Shaping a minibinder against a NusG-like protein

Our target is a NusG-like N-terminal domain-containing protein from Rhodobacterales, and our starting design is a helical minibinder of 64 residues.

Target sequence: MLSLRSAQFIAATWHLVLCKPGQNHIACRNLRGMGFDVFMPLHMSDRRRRGRLQQEPMPVFKGYVFVSAGQGAGQWHKLRSTPGVAQLIGFAGGVPAQVPASVVAGLMERCDAEGLLQPDQDFARGERIRITSGPFTDFVTTIEHVDAESRVHVLLDLLGSKARVAIDPARIARAI

Starting design: DGFSMKEYLEALEKAKTPNEVFDILINGVLELIVTQHNKLSPEEMDKTEEEMFKEAKKRIKELQ

Backbone model:
């Protein structure tokens, strides 16, 4: 599989495919089997299974996947009849619509290698950050961890003592 | 009718971070394509997308 961030993959022309209901993964598998490059951004979504609330990866854009020619350029005429595919989104007259490359690249930049979209305020352990509001404004520190409520835990040196503080991601910014 | 330039611009004005602007742009462009592809010519789509990118870039500069 091509790297999500390879120059060839990012520079490709992207189109939008509507999948049949509940068949995103079927469409992806079949399109990839024909040589197309397929990108399906995922997010963790809550779902009740066996009486428990669980988080599962689910398509960010229900029913849609991004497709580019890849090694499947000779197979475009078969795309619309591919199992799991409902429609190739296009203009009147059948010309496929293009998704701007910067939109697709921006989505890929925000996904991990598995295609899981990270929240735009999702900070990680080890990142250096600056606090932008509140009593600790302008402190620069390193993230110790992010808890289940997405609060960022840092260690601050206050008057010679270390204090652990949980901070809302909206009140911090990445420091270089 | 899905896509509305007015609603898109209103959302941009409320955005507080560059990442929020980018989310609004991505969702807006995809909504434009999905809901308007059978009504707009390719040239009309491109022009609308260009305006959307211009306004998003402007908003990002205001936030920095």

The binder lays its second helix across a largely nonpolar patch. Along that helix, F22 and D23 meet target R110, I26 meets target V103 and L107, L30 meets target F61 and F66, I33 meets target V99, and V34 meets target Y64. In the following loop, binder H37 hydrogen-bonds to the backbone of target G90, while the third helix covers target F91 and P100.

Every structure and binding effect here comes from computation, and none from measurement. Each design makes its changes to the incumbent, the best design so far, and is compared with it. Changes always refer to the binder.

Design 1. One would expect the L30F and I33E variant to bind far more weakly than the incumbent. L30 normally rests against target F61 and F66, and I33 against target V99, but the variant finds no reliable placement. A bulky ring and a charge arrive together on a greasy surface, and either could be responsible.

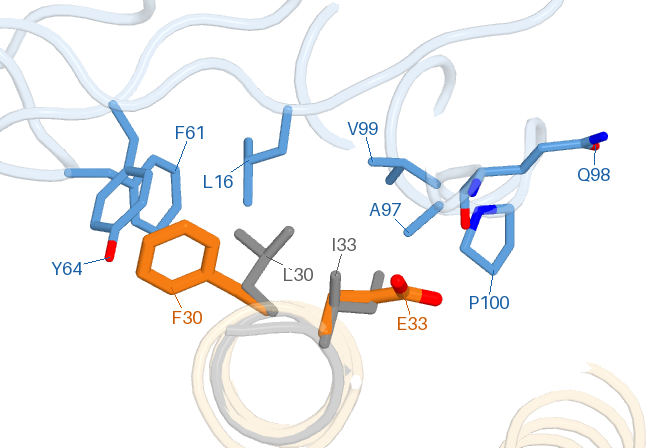
L30F and I33E, overlaid on the earlier pose near target F61, Y64 and V99, with old side chains gray, new ones orange and target residues blue. Only one of the repeated predictions is pictured each time, with dashes for its possible hydrogen bonds; the description keeps to bonds found in a majority of the models.

Design 2. Scoring N27F with N38D suggests better binding. On the second helix, N27 only grazes target F61, whereas phenylalanine settles against target V60 and F61. Binder L30 also gains target V103. In the loop, N38 has no lasting partner and D38 merely brushes target G90 and A92. The added nonpolar contact is the likelier explanation, though the changes are not separated. We carry both forward.

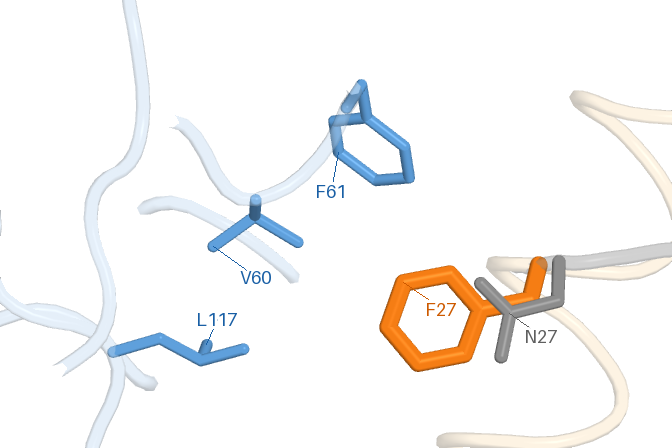
N27F beside target V60, F61 and L117.

Design 3. With L40E and S41T, the binder is predicted to perform about like the incumbent. Both loop positions skim target F91 before and after, and binder I33 picks up target L16. This edge of the interface seems able to accept a charge, but we keep the incumbent.

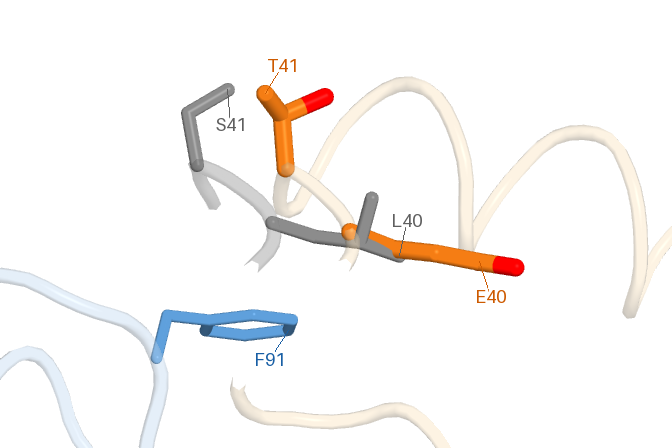
L40E and S41T near target F91.

Design 4. L30Q with L40N is likely a large setback. No dependable pose emerges. L40 hardly meets target F91 and has just tolerated a polar replacement, so suspicion falls on position 30. There, a polar amide would lie among target F61, F66 and V103, whose side chains offer it no hydrogen bonds.

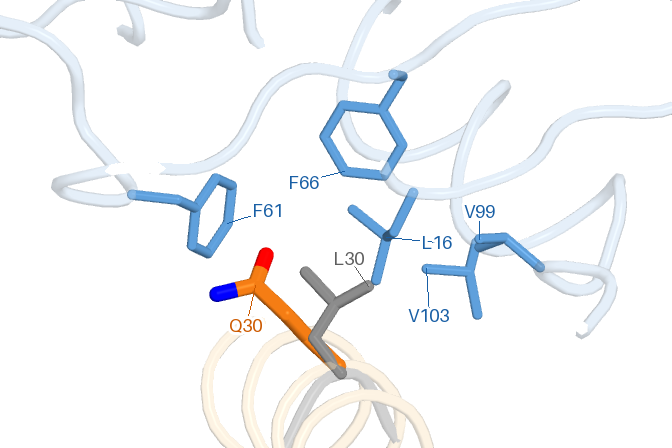
L30Q, overlaid on the earlier pose, among target F61, F66 and V103.

Design 5. The thing to know about L30A with S41L is that it greatly weakens the predicted interaction. Again the binder cannot be placed with confidence. Alanine is nonpolar, but probably too short to fill the space leucine occupies against target F61, F66 and V103. S41, at the fringe of target F91, is the less likely cause.

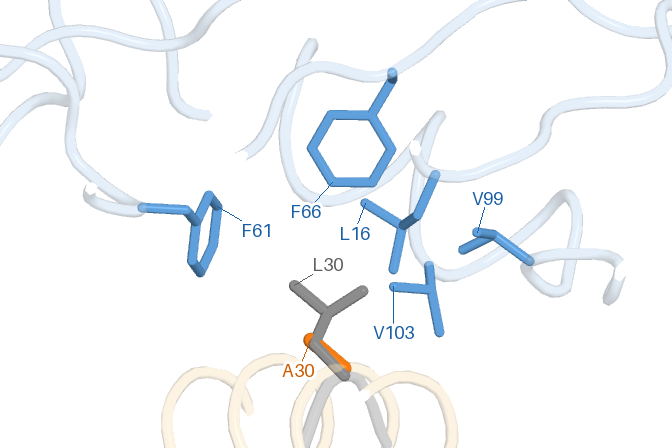
L30A, overlaid on the earlier pose, near target F61, F66 and V103.

Design 6. We would expect F27L with V34H to bind much less tightly than the incumbent. F27 covers target V60 and F61, and V34 lies against target Y64; with the replacements, the pose is too uncertain to read. Losing the aromatic ring may hurt, as may putting polar histidine at a nonpolar contact.

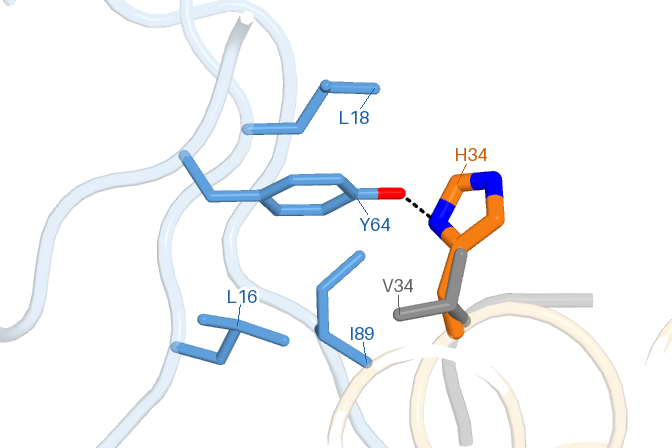
V34H near target L16, L18, Y64 and I89.

Design 7. Scoring L40F with F53Y points to poorer binding. Position 40 still only grazes target F91. On the third helix, F53 leans on target P100, while tyrosine instead hydrogen-bonds to target S102. Binder N19 also loses its hydrogen bond to target D122. A new hydrogen bond need not be a net gain, since both partners must give up water to form it.

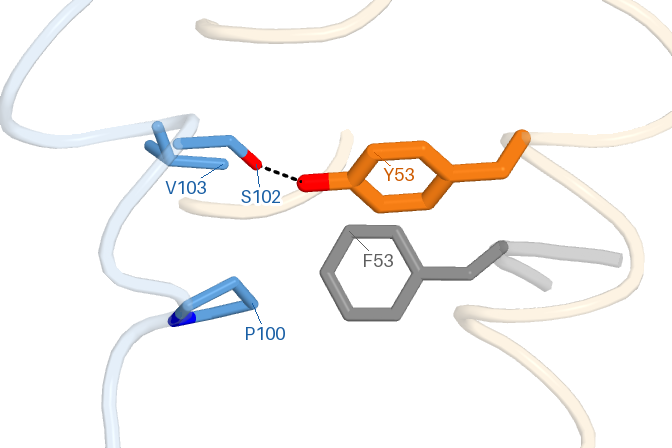
F53Y beside target P100, S102 and V103.

Design 8. Assessed with I26L and P42Y, the binder falls far below the incumbent in predicted binding. I26 contacts target G106 and L107, and leucine shifts to target V103 and L107. Position 42, on the third helix, keeps target F91, while binder N19 stops resting on target D122. These small shifts do not explain so large a drop.

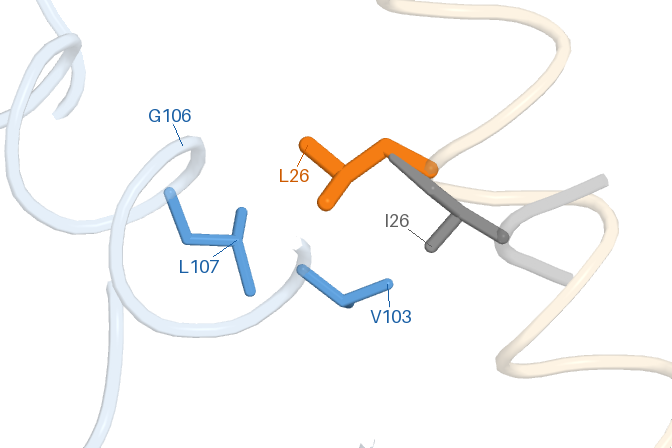
I26L beside target V103, G106 and L107.

Design 9. F27V with I33M is likely a step backward. Methionine keeps the contact I33 makes with target V99 and adds target A97, and binder N19 gains a backbone hydrogen bond with target R110. Valine at 27, however, loses steady contact with the target. It is plausibly too short to reach target V60 and F61 as phenylalanine does.

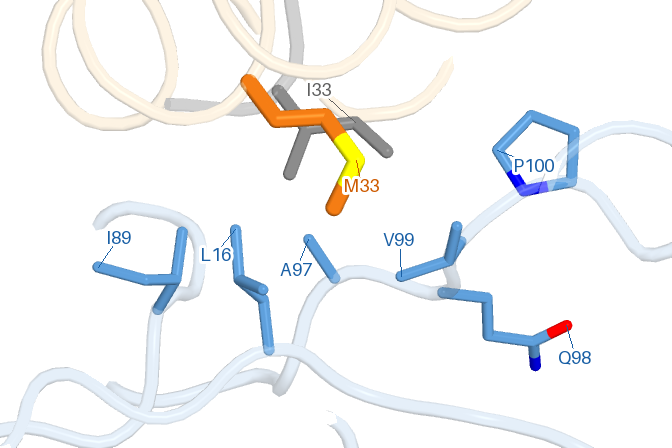
I33M near target A97, V99 and P100.

Design 10. The point about D38Y with L40F is that it weakens the modelled interaction. Neither ring finds a real partner: position 38 still skims target G90 and A92, and position 40 target F91. Farther away, binder N19 loses its hydrogen bond to target D122, and binder F22 leaves target G106. L40F also features in design 7, which makes it a suspect, though it is never tested alone.

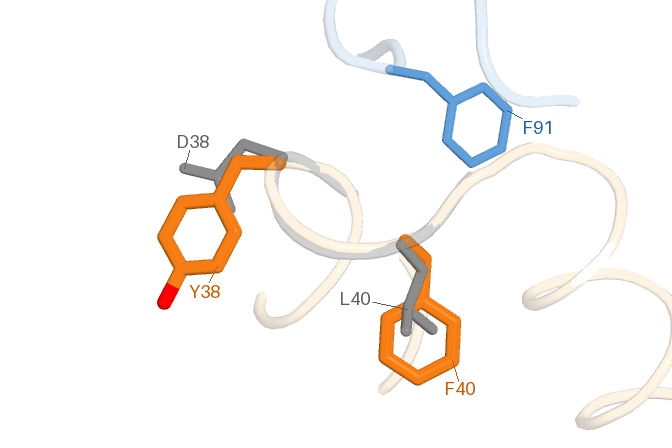
D38Y and L40F near target F91, with the old binder overlaid on the new pose.

Design 11. One would expect the L30V and I33Y variant to bind far more weakly. Valine retains target F61 and F66 but loses target V103. Tyrosine spreads beyond target V99 to A97, Q98 and P100, and hydrogen-bonds to the Q98 backbone. Meanwhile binder N19 lets go of target D122. Perhaps the ring props the helix out of position while valine underfills its site.

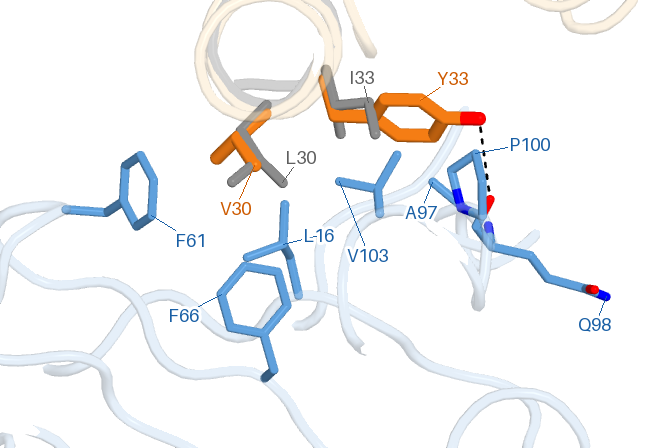
I33Y and L30V near target F61, F66, Q98 and P100, with the old binder overlaid on the new pose.

Design 12. Scoring V34M with D46E suggests tighter binding. Where valine meets only target Y64, the longer, flexible methionine also reaches target L16 and F61. Binder I33 gains target L16 too, although binder N19 no longer rests on target D122. Position 46, on the third helix, has no lasting target contact in either form, so methionine is the more plausible contributor. Both changes enter the incumbent.

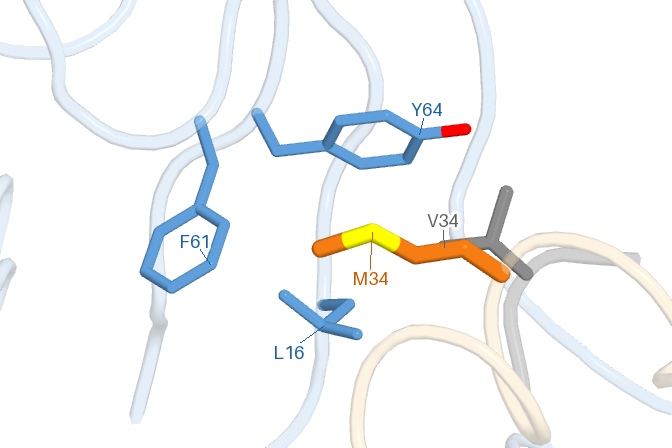
V34M beside target L16, F61 and Y64.

Design 13. Given I33Y and P42G, the binder is predicted to underperform the incumbent by a wide margin. Tyrosine keeps target V99, adds target F91, A97 and P100, and again bonds to the backbone of target Q98, but gives up target L16. Glycine all but loses proline's contact with target F91 and may loosen the helix. In both tyrosine designs, broader contact at 33 accompanies a much poorer prediction.

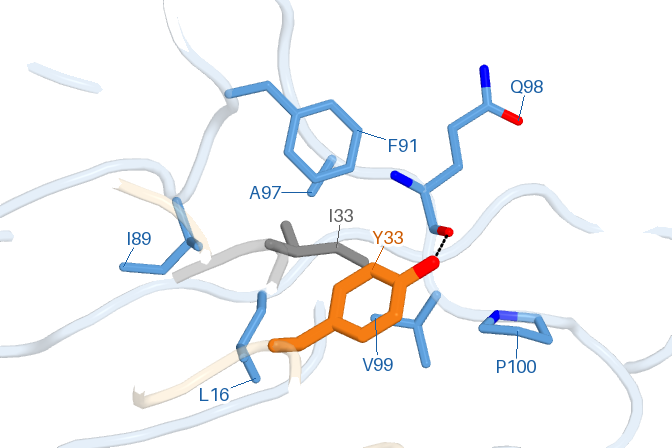
I33Y among target L16, F91, Q98, V99 and P100.

Design 14. P42D with M45F is likely a setback. Both third-helix positions keep target F91, with aspartate adding target V95 and phenylalanine adding target P100. Binder H37 gains target F91, and both it and binder L40 form backbone hydrogen bonds with target A92. The contacts do not account for the loss, though a charge beside nonpolar side chains could be costly.

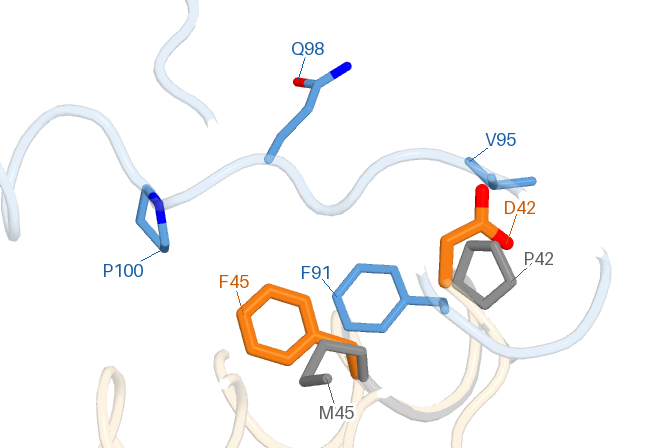
M45F and P42D near target F91, V95 and P100, with the old binder overlaid on the new pose.

Design 15. What to know about I33A with P42G is that it sharply weakens predicted binding. The variant has no trustworthy pose. Alanine removes most of the side chain that meets target L16 and V99, and glycine removes the ring that meets target F91. With P42G present here and in design 13, we cannot assign either loss to position 33 alone.

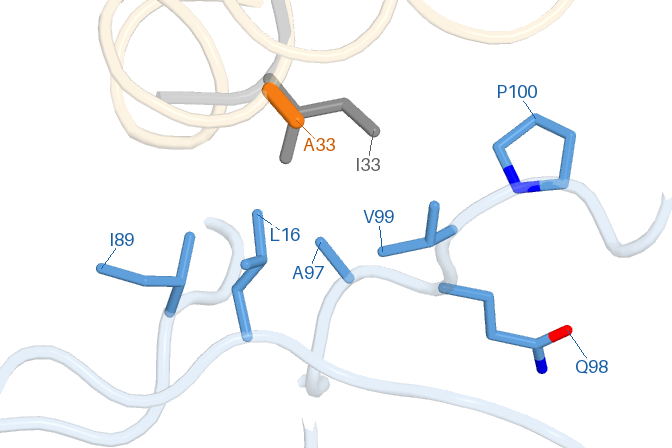
I33A, overlaid on the earlier pose, near target L16 and V99.

Design 16. We would expect D23Y with L30I to bind more tightly than the incumbent. On the second helix, tyrosine trades aspartate's salt bridge with target R110 for contact with target R110, L117 and D120, plus a hydrogen bond to the backbone of target Q118. Isoleucine, leucine's size but differently branched, keeps target F61, F66 and V103 and adds target L107. Binder F22 gains target R110 and binder F27 gains target L117, while binder M34 loses target F61. Either change could drive the gain, and we keep both.

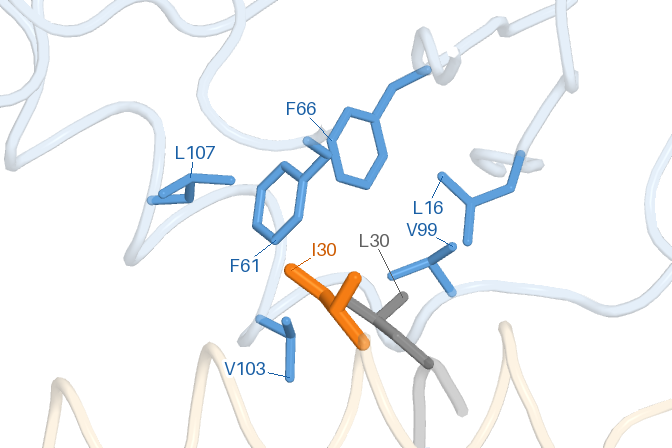
L30I among target F61, F66, V103 and L107.

Design 17. Scoring N19L with I26M suggests essentially unchanged binding. Leucine replaces asparagine's hydrogen bonds to target R110 and D120 with simple contact and leaves target D122, while methionine preserves the contacts with target V103, G106 and L107. Binder F22 moves from target R110 to G106, and binder Y23 gains a hydrogen bond to target R110, which may compensate. The incumbent stays.

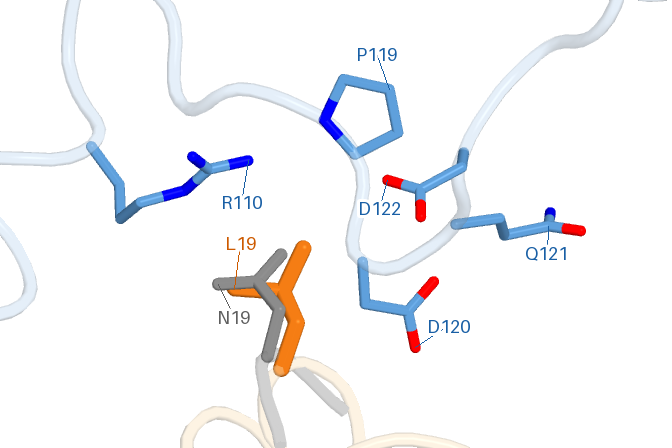
N19L near target R110, D120 and D122.

Design 18. Assessed with I30F and K57M, the binder trails the incumbent badly in predicted binding. Position 57, on the third helix, has no steady partner either way. Phenylalanine keeps target F61 but swaps target F66, V103 and L107 for L16 and Y64. Although binder F22 gains target G106, binder I26 loses it, Y23 loses its bond to target Q118, and F27 leaves target L117. The ring appears too large, disturbing contacts along the helix.

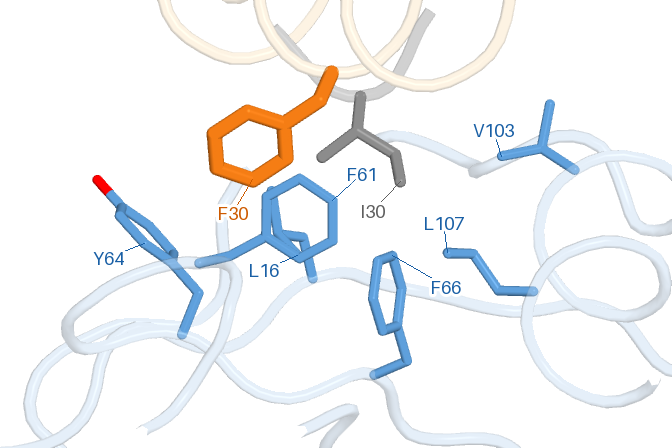
I30F among target L16, F61, Y64, F66, V103 and L107.

Design 19. E20N with P42W is likely a wash. On the second helix, E20 forms a salt bridge with target R174 but also sits near the like charge of target E127. Asparagine gives up both, and the effects may cancel. Tryptophan rests on target F91 as proline does, so bulk at 42 seems tolerable. We retain the incumbent.

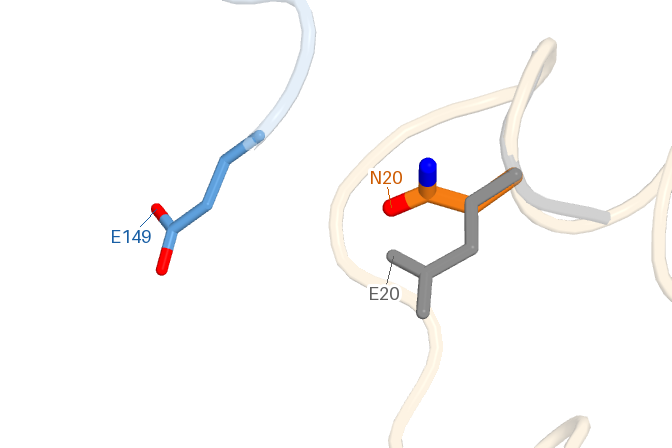
E20N and target E149, with the old binder overlaid on the new pose.

The best design overall is design 16, carrying D23Y, N27F, L30I, V34M, N38D and D46E. Its interface is modelled with confidence, and it is predicted to bind far better than the starting design.

Final design: DGFSMKEYLEALEKAKTPNEVFYILIFGVIELIMTQHDKLSPEEMEKTEEEMFKEAKKRIKELQ

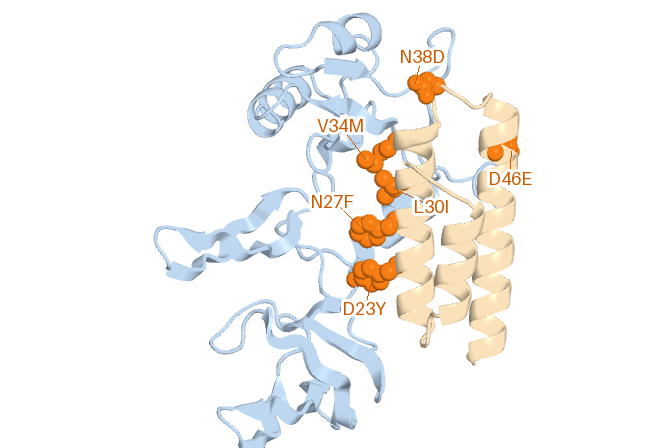
The whole final complex, with the target pale blue, the binder pale orange, and side chains that differ from the start as orange spheres.

So what does this target want? Because the changes come in pairs, our answers are inferences. The predictions favor a closely fitted nonpolar face on the binder's second helix. At its center, position 30 suits isoleucine or leucine against target F61, F66 and V103. Isoleucine at 33 meets target L16 and V99, methionine at 34 meets target Y64, and isoleucine or methionine at 26 covers target V103 and L107.

Aromatic rings are favored beside that center: phenylalanine at 27 on target V60 and F61, and tyrosine at 23 against target R110 and L117, where its hydroxyl can find a polar partner. Binder H37 keeps its bond to target G90, and P42, M45 and F53 cover target F91 and V103. The polar contacts of binder N19 and E20 look replaceable.

The predictions argue against smaller, polar or aromatic residues at 30, against shrinking 27, and against alanine, glutamate or tyrosine at 33. They also counsel caution with glycine at 42 and rings at loop positions 38 and 40. Throughout, they favor side chains that fit the available space without disturbing their neighbors' contacts.